# Reading an antibody interface through its replacements

The starting design is an antibody Fv whose heavy and light loops sit against a largely helical surface of a Micrococcales response regulator transcription factor. All structures and binding changes here come from calculation, with none tested at the bench.

Target: MPSPAAAPAGVTEREWEVAQLIAQGLTNAEIAQQLYLSMPTIKTHTSRLFDKLGVTNRVQLAIRVLELSET

Starting design: VH: EVQLQQSGPELVKPGASVKMSCKASGYTFTAHQMHWVKQKPGQGLEWIGYIITFNGKTKYNEKFKGKATLTSDKSSSTAYMELSSLASEDSAVYYCARRRGPRGFDYWGQGTLVTVSA VL: NIMMTQSPSSLAVSAGEKVTMSCKSSQSLYDSDWKKNFLAWYQQKPGQSPKLLIYWASTRESGVPDRFTGSGSGTDFTLTISSVQAEDLAVYYCHQDEDGNTFGGGTKLEIK

Predicted complex (target, then binder):
Amino acid sequence: MPSPAAAPAGVTEREWEVAQLIAQGLTNAEIAQQLYLSMPTIKTHTSRLFDKLGVTNRVQLAIRVLELSET
Amino acid sequence: EVQLQQSGPELVKPGASVKMSCKASGYTFTAHQMHWVKQKPGQGLEWIGYIITFNGKTKYNEKFKGKATLTSDKSSSTAYMELSSLASEDSAVYYCARRRGPRGFDYWGQGTLVTVSA
Amino acid sequence: NIMMTQSPSSLAVSAGEKVTMSCKSSQSLYDSDWKKNFLAWYQQKPGQSPKLLIYWASTRESGVPDRFTGSGSGTDFTLTISSVQAEDLAVYYCHQDEDGNTFGGGTKLEIK
């Protein structure tokens, strides 16, 4: 299997890391534990990802990230 | 098609270690967590832990910390579990299972039987 | 740690009958980030690996017959089989992944 897909244009590496964990089904609490980030920081990244990837909810975000990762 | 192919049965002595494999195919290995589950004969399912395959980070059931070690190899799309200091209570079938986002364990391996005998 | 309690531990019914089994968690399984209950049901037939039936408490996995219905929210969940078939002989496990991962003890379904 190839390496993880690179971040889409306009998405930061930090945002993409959060996105990939969301796509794997983690809650914000689990992401905070895994990345040693605060809950406000994760919520900020999630909001930016919604805008940048053109989605309106977490389920849509996860599906979009999986599509980008599985091509 | 998605497949999880696990390594064959192991007969081991108490105190030894065993490392089993779970080879994934038919999907992007790094896009999904790999989980491991224990089932003693005639008993229920017990969650062991997971590995996040794109970054190698793990989470363990407290009962299995020090017993199980989860690793993976992205280049071969293979997840591994090593069980150490084996005792009779470790005799079981061990499953790998893929978690599809937040949607539960949608594919399971066929199981690896570990038998610990004196 | 979230405890999961299934009941009954076993039951036997005739083919065609309706079966209901219960799964209760010690804490709510509703996840505010995903807005879903992180409760799944698995079927394990003799000699086989578990098979996902239901996720998010009530969403049927692709290919699962519509006689299988998941319901409930929060801490109380139910799996219903509306007309049991011979091939439904299995142990049924509920599972939570809201906080850690916990399987219930299972409900063994036998067909008379």
């Amino acid at each position: 299997m190839p390496s993880p897909a690179a971040a889409p244009a306009g998405v930061t590496e930090r945002e993409w890391e959060v996105a990939q964990l969301i796509a794997q089904g983690l809650t914000n609490a689990e992401i905070a534990q895994q990345l040693y980030l605060s809950m406000p920081t994760i919520k900020t990244h999630t909001s930016r990802l919604f805008d940048k990837l053109g989605v309106t909810n977490r389920v849509q975000l996860a599906i979009r990230v999986l599509e980008l990762s599985e091509t | 098609e998605v497949q999880l192919q696990q390594s064959g049965p192991e007969l081991v002595k108490p105190g030894a270690s065993v490392k089993m494999s779970c080879k994934a195919s038919g999907y992007t290995f790094t896009a999904h967590q790999m989980h491991w589950v224990k089932q003693k004969p005639g008993q229920g399912l017990e969650w062991i832990g997971y590995i996040i395959t794109f970054n190698g980070k793990t989470k363990y059931n407290e009962k299995f910390k020090g017993k199980a070690t989860l690793t993976s190899d992205k280049s071969s799309s293979t997840a591994y579990m090593e069980l150490s200091s084996l005792a009779s209570e470790d005799s079981a079938v061990y499953y790998c299972a893929r978690r599809r986002g937040p949607r539960g364990f949608d594919y399971w391996g066929q199981g690896t039987l570990v038998t610990v005998s004196a | 740690n979230i405890m999961m309690t299934q009941s009954p531990s076993s039951l036997a019914v005739s083919a065609g009958e309706k079966v209901t089994m219960s799964c209760k968690s010690s804490q709510s399984l509703y996840d505010s980030d995903w807005k879903k209950n992180f409760l799944a049901w698995y079927q394990q037939k003799p000699g086989q690996s578990p098979k996902l039936l239901i996720y998010w408490a009530s969403t049927r996995e692709s290919g699962v017959p519509d006689r299988f219905t998941g319901s409930g929210s929060g801490t109380d969940f139910t799996l219903t089989i509306s007309s049991v078939q011979a091939e439904d002989l299995a142990v049924y496990y509920c599972h939570q992944d809201e906080d850690g991962n916990t399987f219930g003890g299972g409900t063994k379904l036998e067909i008379k």

Numbering is sequential along each chain. Binder residues are labelled heavy or light; all others are the target's.

The heavy loops gather around target Leu21, Gln24, Gly25 and Gln34, while the light chain covers the neighboring patch around Asn28, Arg58 and Val59. Each design modifies the best so far, called the parent.

## Light tryptophan 34 to valine

Light Trp34 lies against target Ile22, Gly25, Arg58, Val59 and Ala62 and hydrogen-bonds to Leu26's backbone. What does valine do here?

Prediction: Binding is sharply reduced, and no reliable pose emerges. Valine probably cannot span this patch, and it lacks the ring's hydrogen-bond donor.

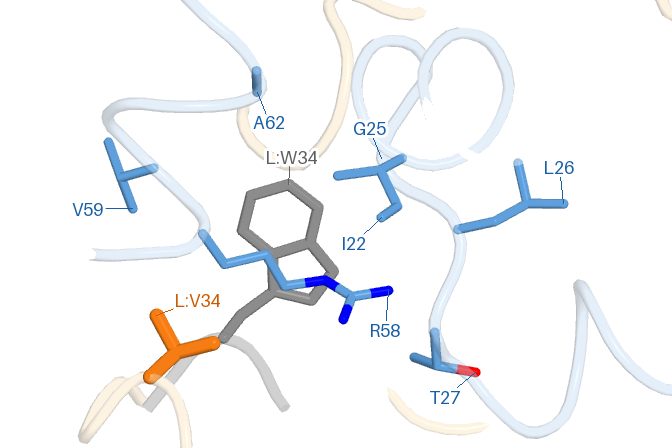
Light tryptophan 34 to valine, overlaid on the parent's pose near target Ile22, Arg58 and Val59, with the old side chain gray, the new orange and target residues blue. These views use one predicted model apiece and draw its polar contacts as dashes; the text follows the consensus of the predictions, so the two can differ.

## Heavy threonine 30 to lysine, light aspartate 33 to asparagine

Heavy Thr30 touches target Pro4 and bonds to Gln24 through its backbone. Light Asp33 hydrogen-bonds to Asn28 and rests against Arg58. How does the pair fare?

Prediction: The effect is strongly negative, leaving the pose uncertain. Losing negative charge beside Arg58 may matter, though lysine could also be responsible.

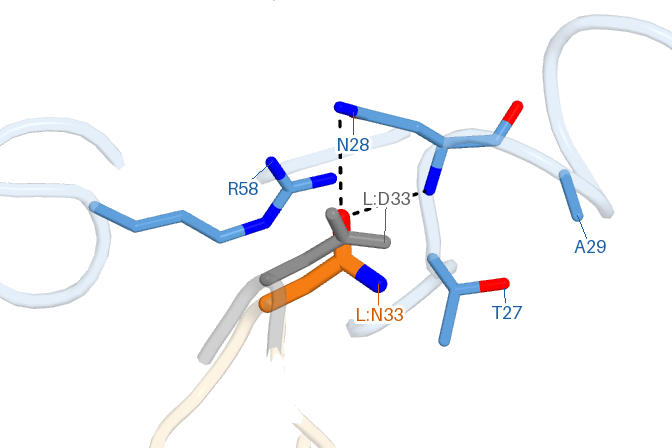
Light aspartate 33 to asparagine, with target Asn28 and Arg58.

## Heavy glycine 101 to leucine, light aspartate 33 to leucine

Heavy Gly101 grazes target Ala23, Gln24 and Gly25; light Asp33 bonds to Asn28. Do leucines suit these spots?

Prediction: The calculation heavily disfavors them and settles on no dependable pose. Crowding and lost hydrogen bonds are both plausible causes.

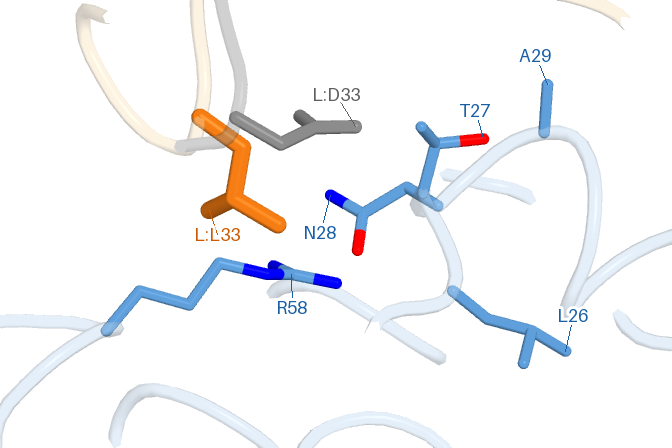
Light aspartate 33 to leucine, overlaid on the parent's pose beside target Asn28 and Arg58.

## Heavy lysine 57 to tyrosine, light phenylalanine 38 to asparagine

Heavy Lys57 contacts target Gln34 and bonds to its backbone. Light Phe38 brushes Gly25 and Thr27. What follows from replacing both?

Prediction: Binding is essentially unchanged, so the parent stays. Heavy Tyr57 still touches Gln34, while light Asn38 makes no lasting contact. A new bond from heavy Asn55 to Gln34 may offset the lost one.

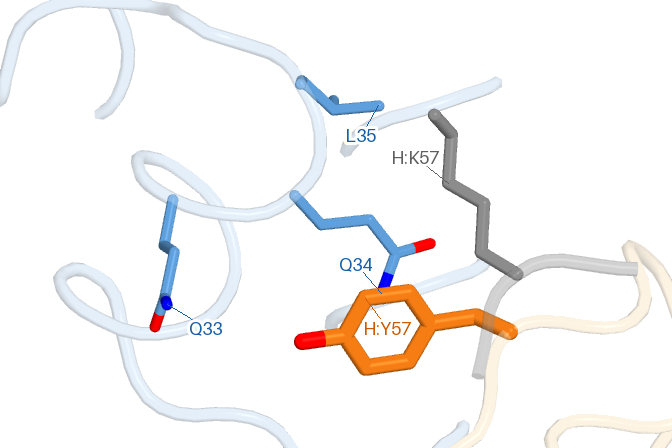
Heavy lysine 57 to tyrosine, with target Gln34.

## Heavy isoleucine 52 to tryptophan, heavy arginine 99 to histidine

Heavy Ile52 sits against target Leu21 and Gln34, and heavy Arg99 bonds to the backbone of Gln24 and Gly25. How are these rings received?

Prediction: They are very damaging, with no trustworthy pose. Tryptophan may be too bulky, or histidine too short.

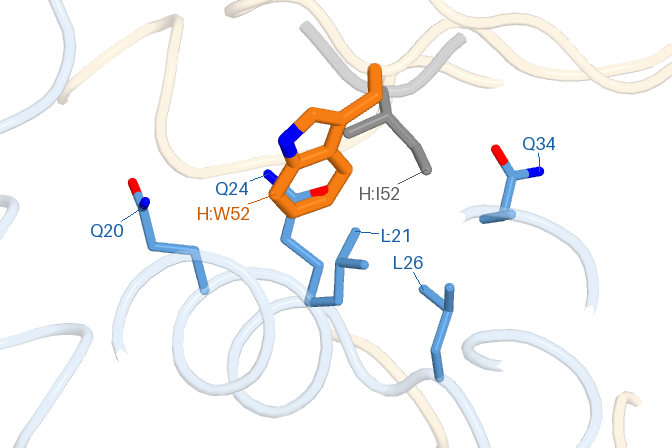
Heavy isoleucine 52 to tryptophan, overlaid on the parent's pose near target Leu21 and Gln34.

## Heavy isoleucine 52 to serine, heavy threonine 53 to serine

Heavy Ile52 contacts target Leu21 and Gln34, while heavy Thr53 skims Gln24. What comes of serine at both?

Prediction: Binding is improved, and this becomes the parent. Heavy Ser52 hydrogen-bonds to Gln24, heavy Ser53 has no stable contact, and heavy Phe54 trades Gln24 for Glu17. A small hydroxyl may suit the glutamine's amide, although neither replacement is tested alone.

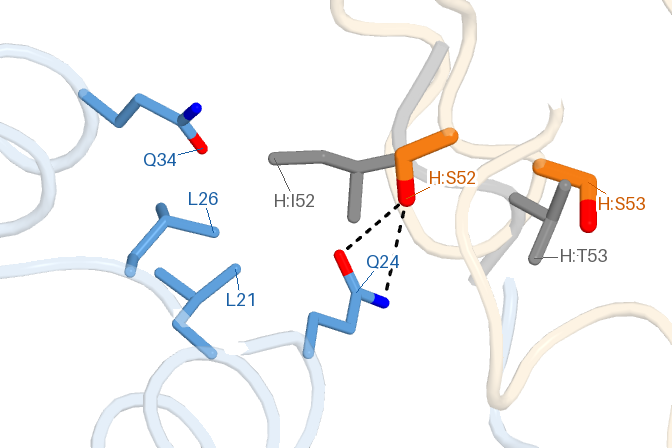
Heavy isoleucine 52 and threonine 53 to serine, with target Leu21, Gln24 and Gln34.

## Heavy glycine 101 to histidine

Heavy Gly101 only just reaches target Ala23, Gln24 and Gly25. What does adding a side chain do?

Prediction: The design binds far more weakly. Histidine touches Ala23 and Ala62, but heavy Pro102 loses Gly25. The loop probably needs glycine's small size or flexibility.

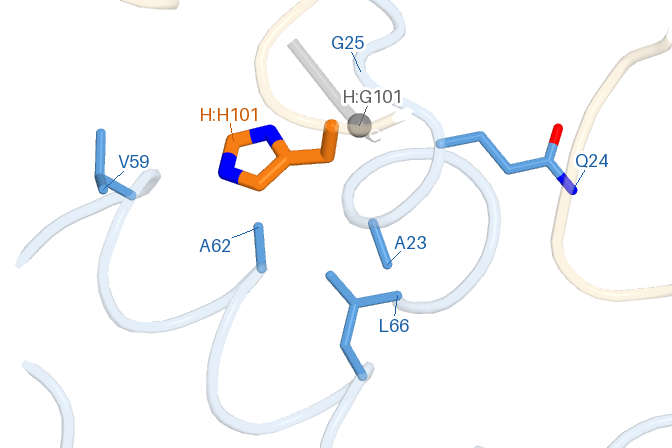
Heavy glycine 101 to histidine, with target Ala23, Gly25 and Ala62.

## Heavy histidine 32 to phenylalanine, heavy lysine 59 to glutamine

In the parent, heavy His32 leans on target Leu66, and heavy Lys59 hydrogen-bonds to target Gln33. How does this combination compare?

Prediction: It is advantageous, and both replacements carry forward. Heavy Phe32 keeps the Leu66 contact, while heavy Gln59 lets go of the target. A nonpolar ring plausibly suits leucine better, but the credit cannot be separated.

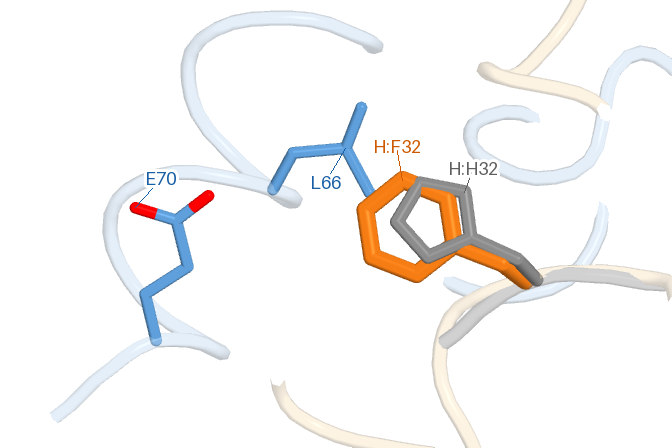
Heavy histidine 32 to phenylalanine, with target Leu66 and Glu70.

## Heavy phenylalanine 32 to serine, light aspartate 33 to serine

Heavy Phe32 meets target Leu66; light Asp33 engages Thr27, Asn28 and Arg58. What happens when both shrink?

Prediction: Binding is greatly reduced, and the pose shifts. Heavy Ser32 leaves Leu66, while light Ser33 keeps the bond to Asn28's backbone but loses the one to its side chain. Either loss could loosen the fit.

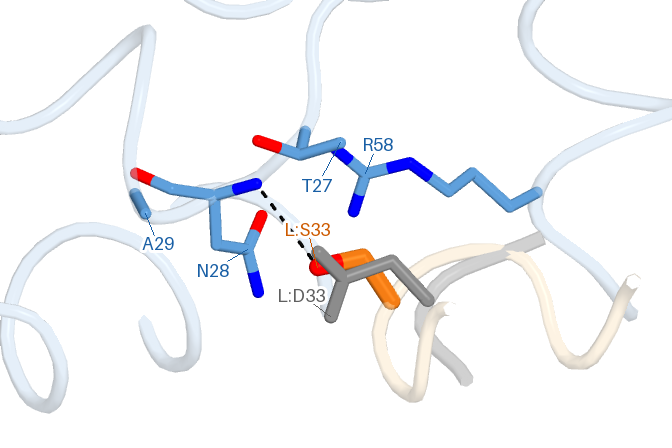
Light aspartate 33 to serine, with target Thr27, Asn28 and Arg58.

## Light aspartate 97 to asparagine

Light Asp97 has no persistent target contact. Does removing its charge matter?

Prediction: The design binds more tightly and becomes the parent. Light Asn97 also stays clear of the target, while heavy Arg99 moves from Gln24's backbone to Gly25. Any effect is presumably indirect; the contacts offer no clear explanation.

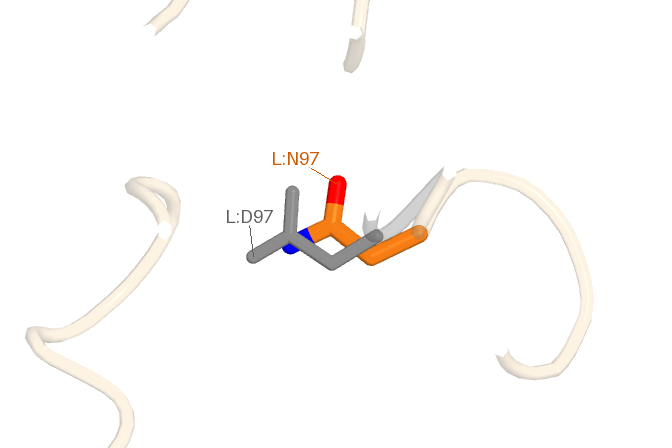
Light aspartate 97 to asparagine, with no target residue near enough to draw.

## Heavy arginine 99 to proline, light aspartate 31 to proline

Heavy Arg99 bonds to the backbone of target Gly25, and light Asp31 grazes Thr27. How do the loops respond to proline?

Prediction: The effect is severely negative, and no convincing pose remains. Proline cannot donate arginine's hydrogen bond and may distort either loop.

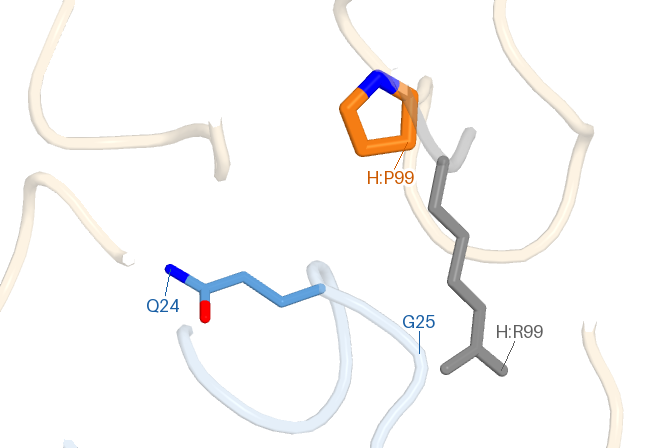
Heavy arginine 99 to proline, with target Gln24 and Gly25.

## Heavy phenylalanine 54 to tyrosine, heavy glycine 101 to glutamate

Heavy Phe54 nestles among target Pro4, Glu17, Gln20 and Leu21; heavy Gly101 skims Ala23 through Gly25. What do more polar residues bring?

Prediction: They are strongly disfavored. Heavy Tyr54 bonds to Gln20 but leaves Pro4 and Glu17. Heavy Glu101 reaches Ala23 and Ala62, while light Trp34 loses a bond to Gly25. Replacing the glycine may again disturb neighboring contacts.

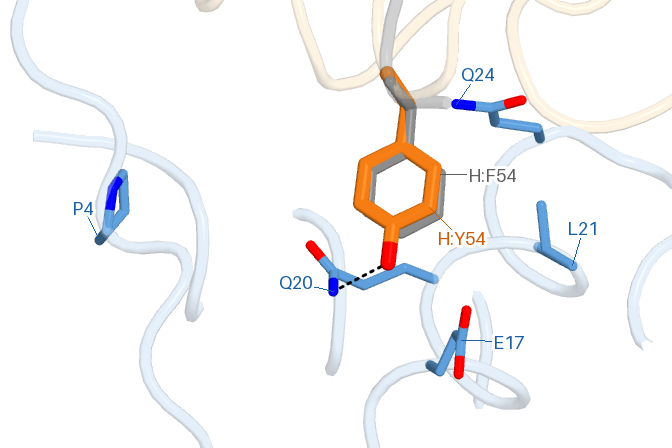
Heavy phenylalanine 54 to tyrosine, with target Pro4, Glu17, Gln20 and Leu21.

## Heavy phenylalanine 32 to asparagine, heavy phenylalanine 54 to arginine

These rings rest on target Leu66 and the patch around Leu21, respectively. How do polar side chains compare?

Prediction: Binding drops steeply, despite new salt bridges from heavy Arg54 to Glu17 and heavy Arg100 to Glu70. Heavy Asn32 hardly reaches Leu66, and the arginine at 54 abandons Pro4 and Leu21. Exposed charge pairs probably cannot repay the lost nonpolar packing.

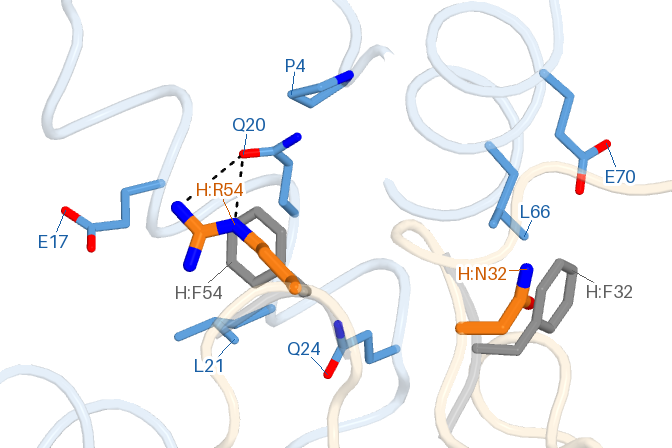
Heavy phenylalanine 54 to arginine and phenylalanine 32 to asparagine, with target Glu17, Leu21 and Leu66.

## Heavy tyrosine 50 to asparagine

Heavy Tyr50 hydrogen-bonds to target Gln34. What changes with another polar residue?

Prediction: The replacement is highly damaging. Asparagine holds no target contact, probably because it is too short to reach Gln34.

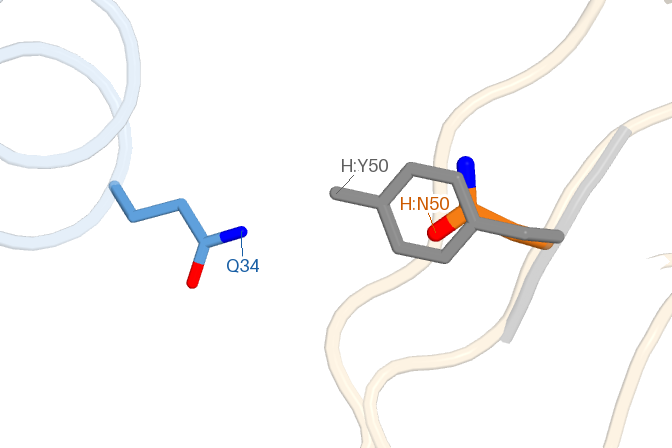
Heavy tyrosine 50 to asparagine, with target Gln34.

## Heavy phenylalanine 54 to tryptophan, heavy glycine 101 to proline

Heavy Phe54 covers target Pro4, Glu17, Gln20 and Leu21, while heavy Gly101 lightly meets Ala23 through Gly25. What about a larger ring and a stiffer loop?

Prediction: Binding is much weaker. Heavy Trp54 touches Pro2 and Leu21, and heavy Pro101 touches Ala23, Gln24 and Leu66. Heavy Arg99 loses its Gly25 bond, suggesting a disturbed loop, though tryptophan may contribute too.

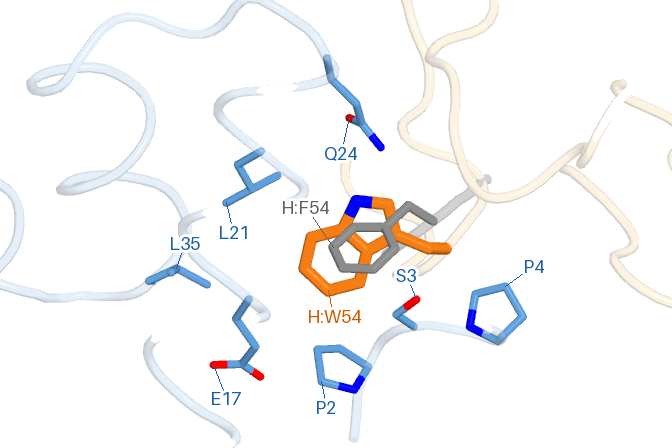
Heavy phenylalanine 54 to tryptophan, with target Pro2, Pro4 and Leu21.

## Heavy tyrosine 50 to methionine, heavy phenylalanine 54 to tyrosine

Heavy Tyr50 bonds to target Gln34, and heavy Phe54 lies against the Leu21 patch. What does this pairing do?

Prediction: Binding is reduced. Methionine makes no sustained contact, and heavy Tyr54 again gains a Gln20 bond while leaving Pro4 and Glu17. The missing Gln34 bond is a likely cost, though the contacts do not explain why this drop is milder than with asparagine at heavy 50.

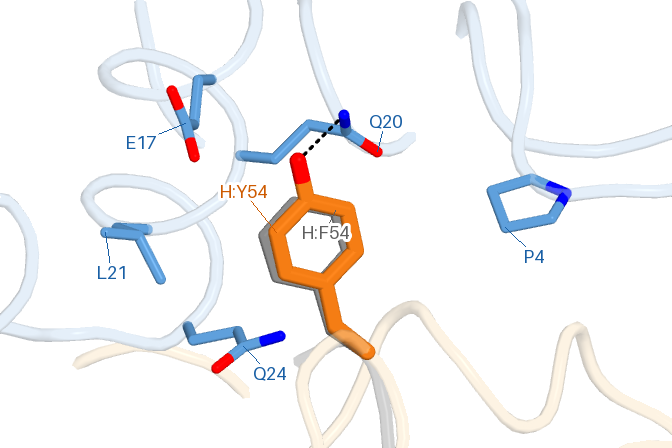
Heavy phenylalanine 54 to tyrosine, with target Gln20 and Leu21.

## Heavy tyrosine 50 to aspartate, heavy asparagine 55 to glutamine

Both residues hydrogen-bond to target Gln34 in the parent. What follows when one shortens and the other lengthens?

Prediction: The calculation strongly disfavors the pair. Heavy Gln55 keeps its bond, but heavy Asp50 makes none, and heavy Phe54 slips off Leu21. Losing tyrosine's reach is again a likely cause.

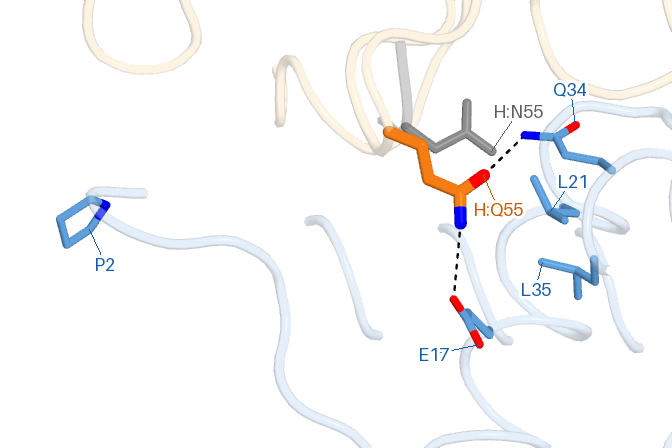
Heavy asparagine 55 to glutamine, with target Leu21 and Gln34.

## The resulting design

The best design overall: VH: EVQLQQSGPELVKPGASVKMSCKASGYTFTAFQMHWVKQKPGQGLEWIGYISSFNGKTQYNEKFKGKATLTSDKSSSTAYMELSSLASEDSAVYYCARRRGPRGFDYWGQGTLVTVSA VL: NIMMTQSPSSLAVSAGEKVTMSCKSSQSLYDSDWKKNFLAWYQQKPGQSPKLLIYWASTRESGVPDRFTGSGSGTDFTLTISSVQAEDLAVYYCHQNEDGNTFGGGTKLEIK

It carries heavy Phe32, Ser52, Ser53 and Gln59, plus light Asn97. Its modelled interface is confident, and predicted binding is greatly improved over the start.

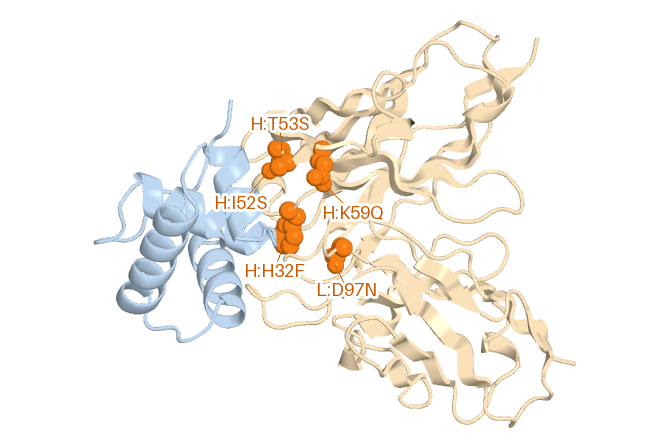
The final complex, with the target pale blue, the binder pale orange and side chains differing from the start as orange spheres.

## What this target wants

The predictions favor broad rings on the nonpolar patches: light Trp34 across target Ile22, Val59 and Ala62, heavy Phe54 against Leu21, and heavy Phe32 on Leu66. They also favor polar groups of the right length: heavy Tyr50 reaching Gln34, heavy Ser52 at Gln24, heavy Arg99 at Gly25's backbone, and light Asp33 beside Asn28 and Arg58. Heavy 101 does best as glycine, and light 97 prefers asparagine to aspartate.

The evidence is clearest for light 34 and 97 and heavy 50 and 101, each changed alone; the rest comes from paired replacements. The calculations argue against shrinking the aromatic anchors, adding a side chain at heavy 101, or trading nonpolar packing for salt bridges.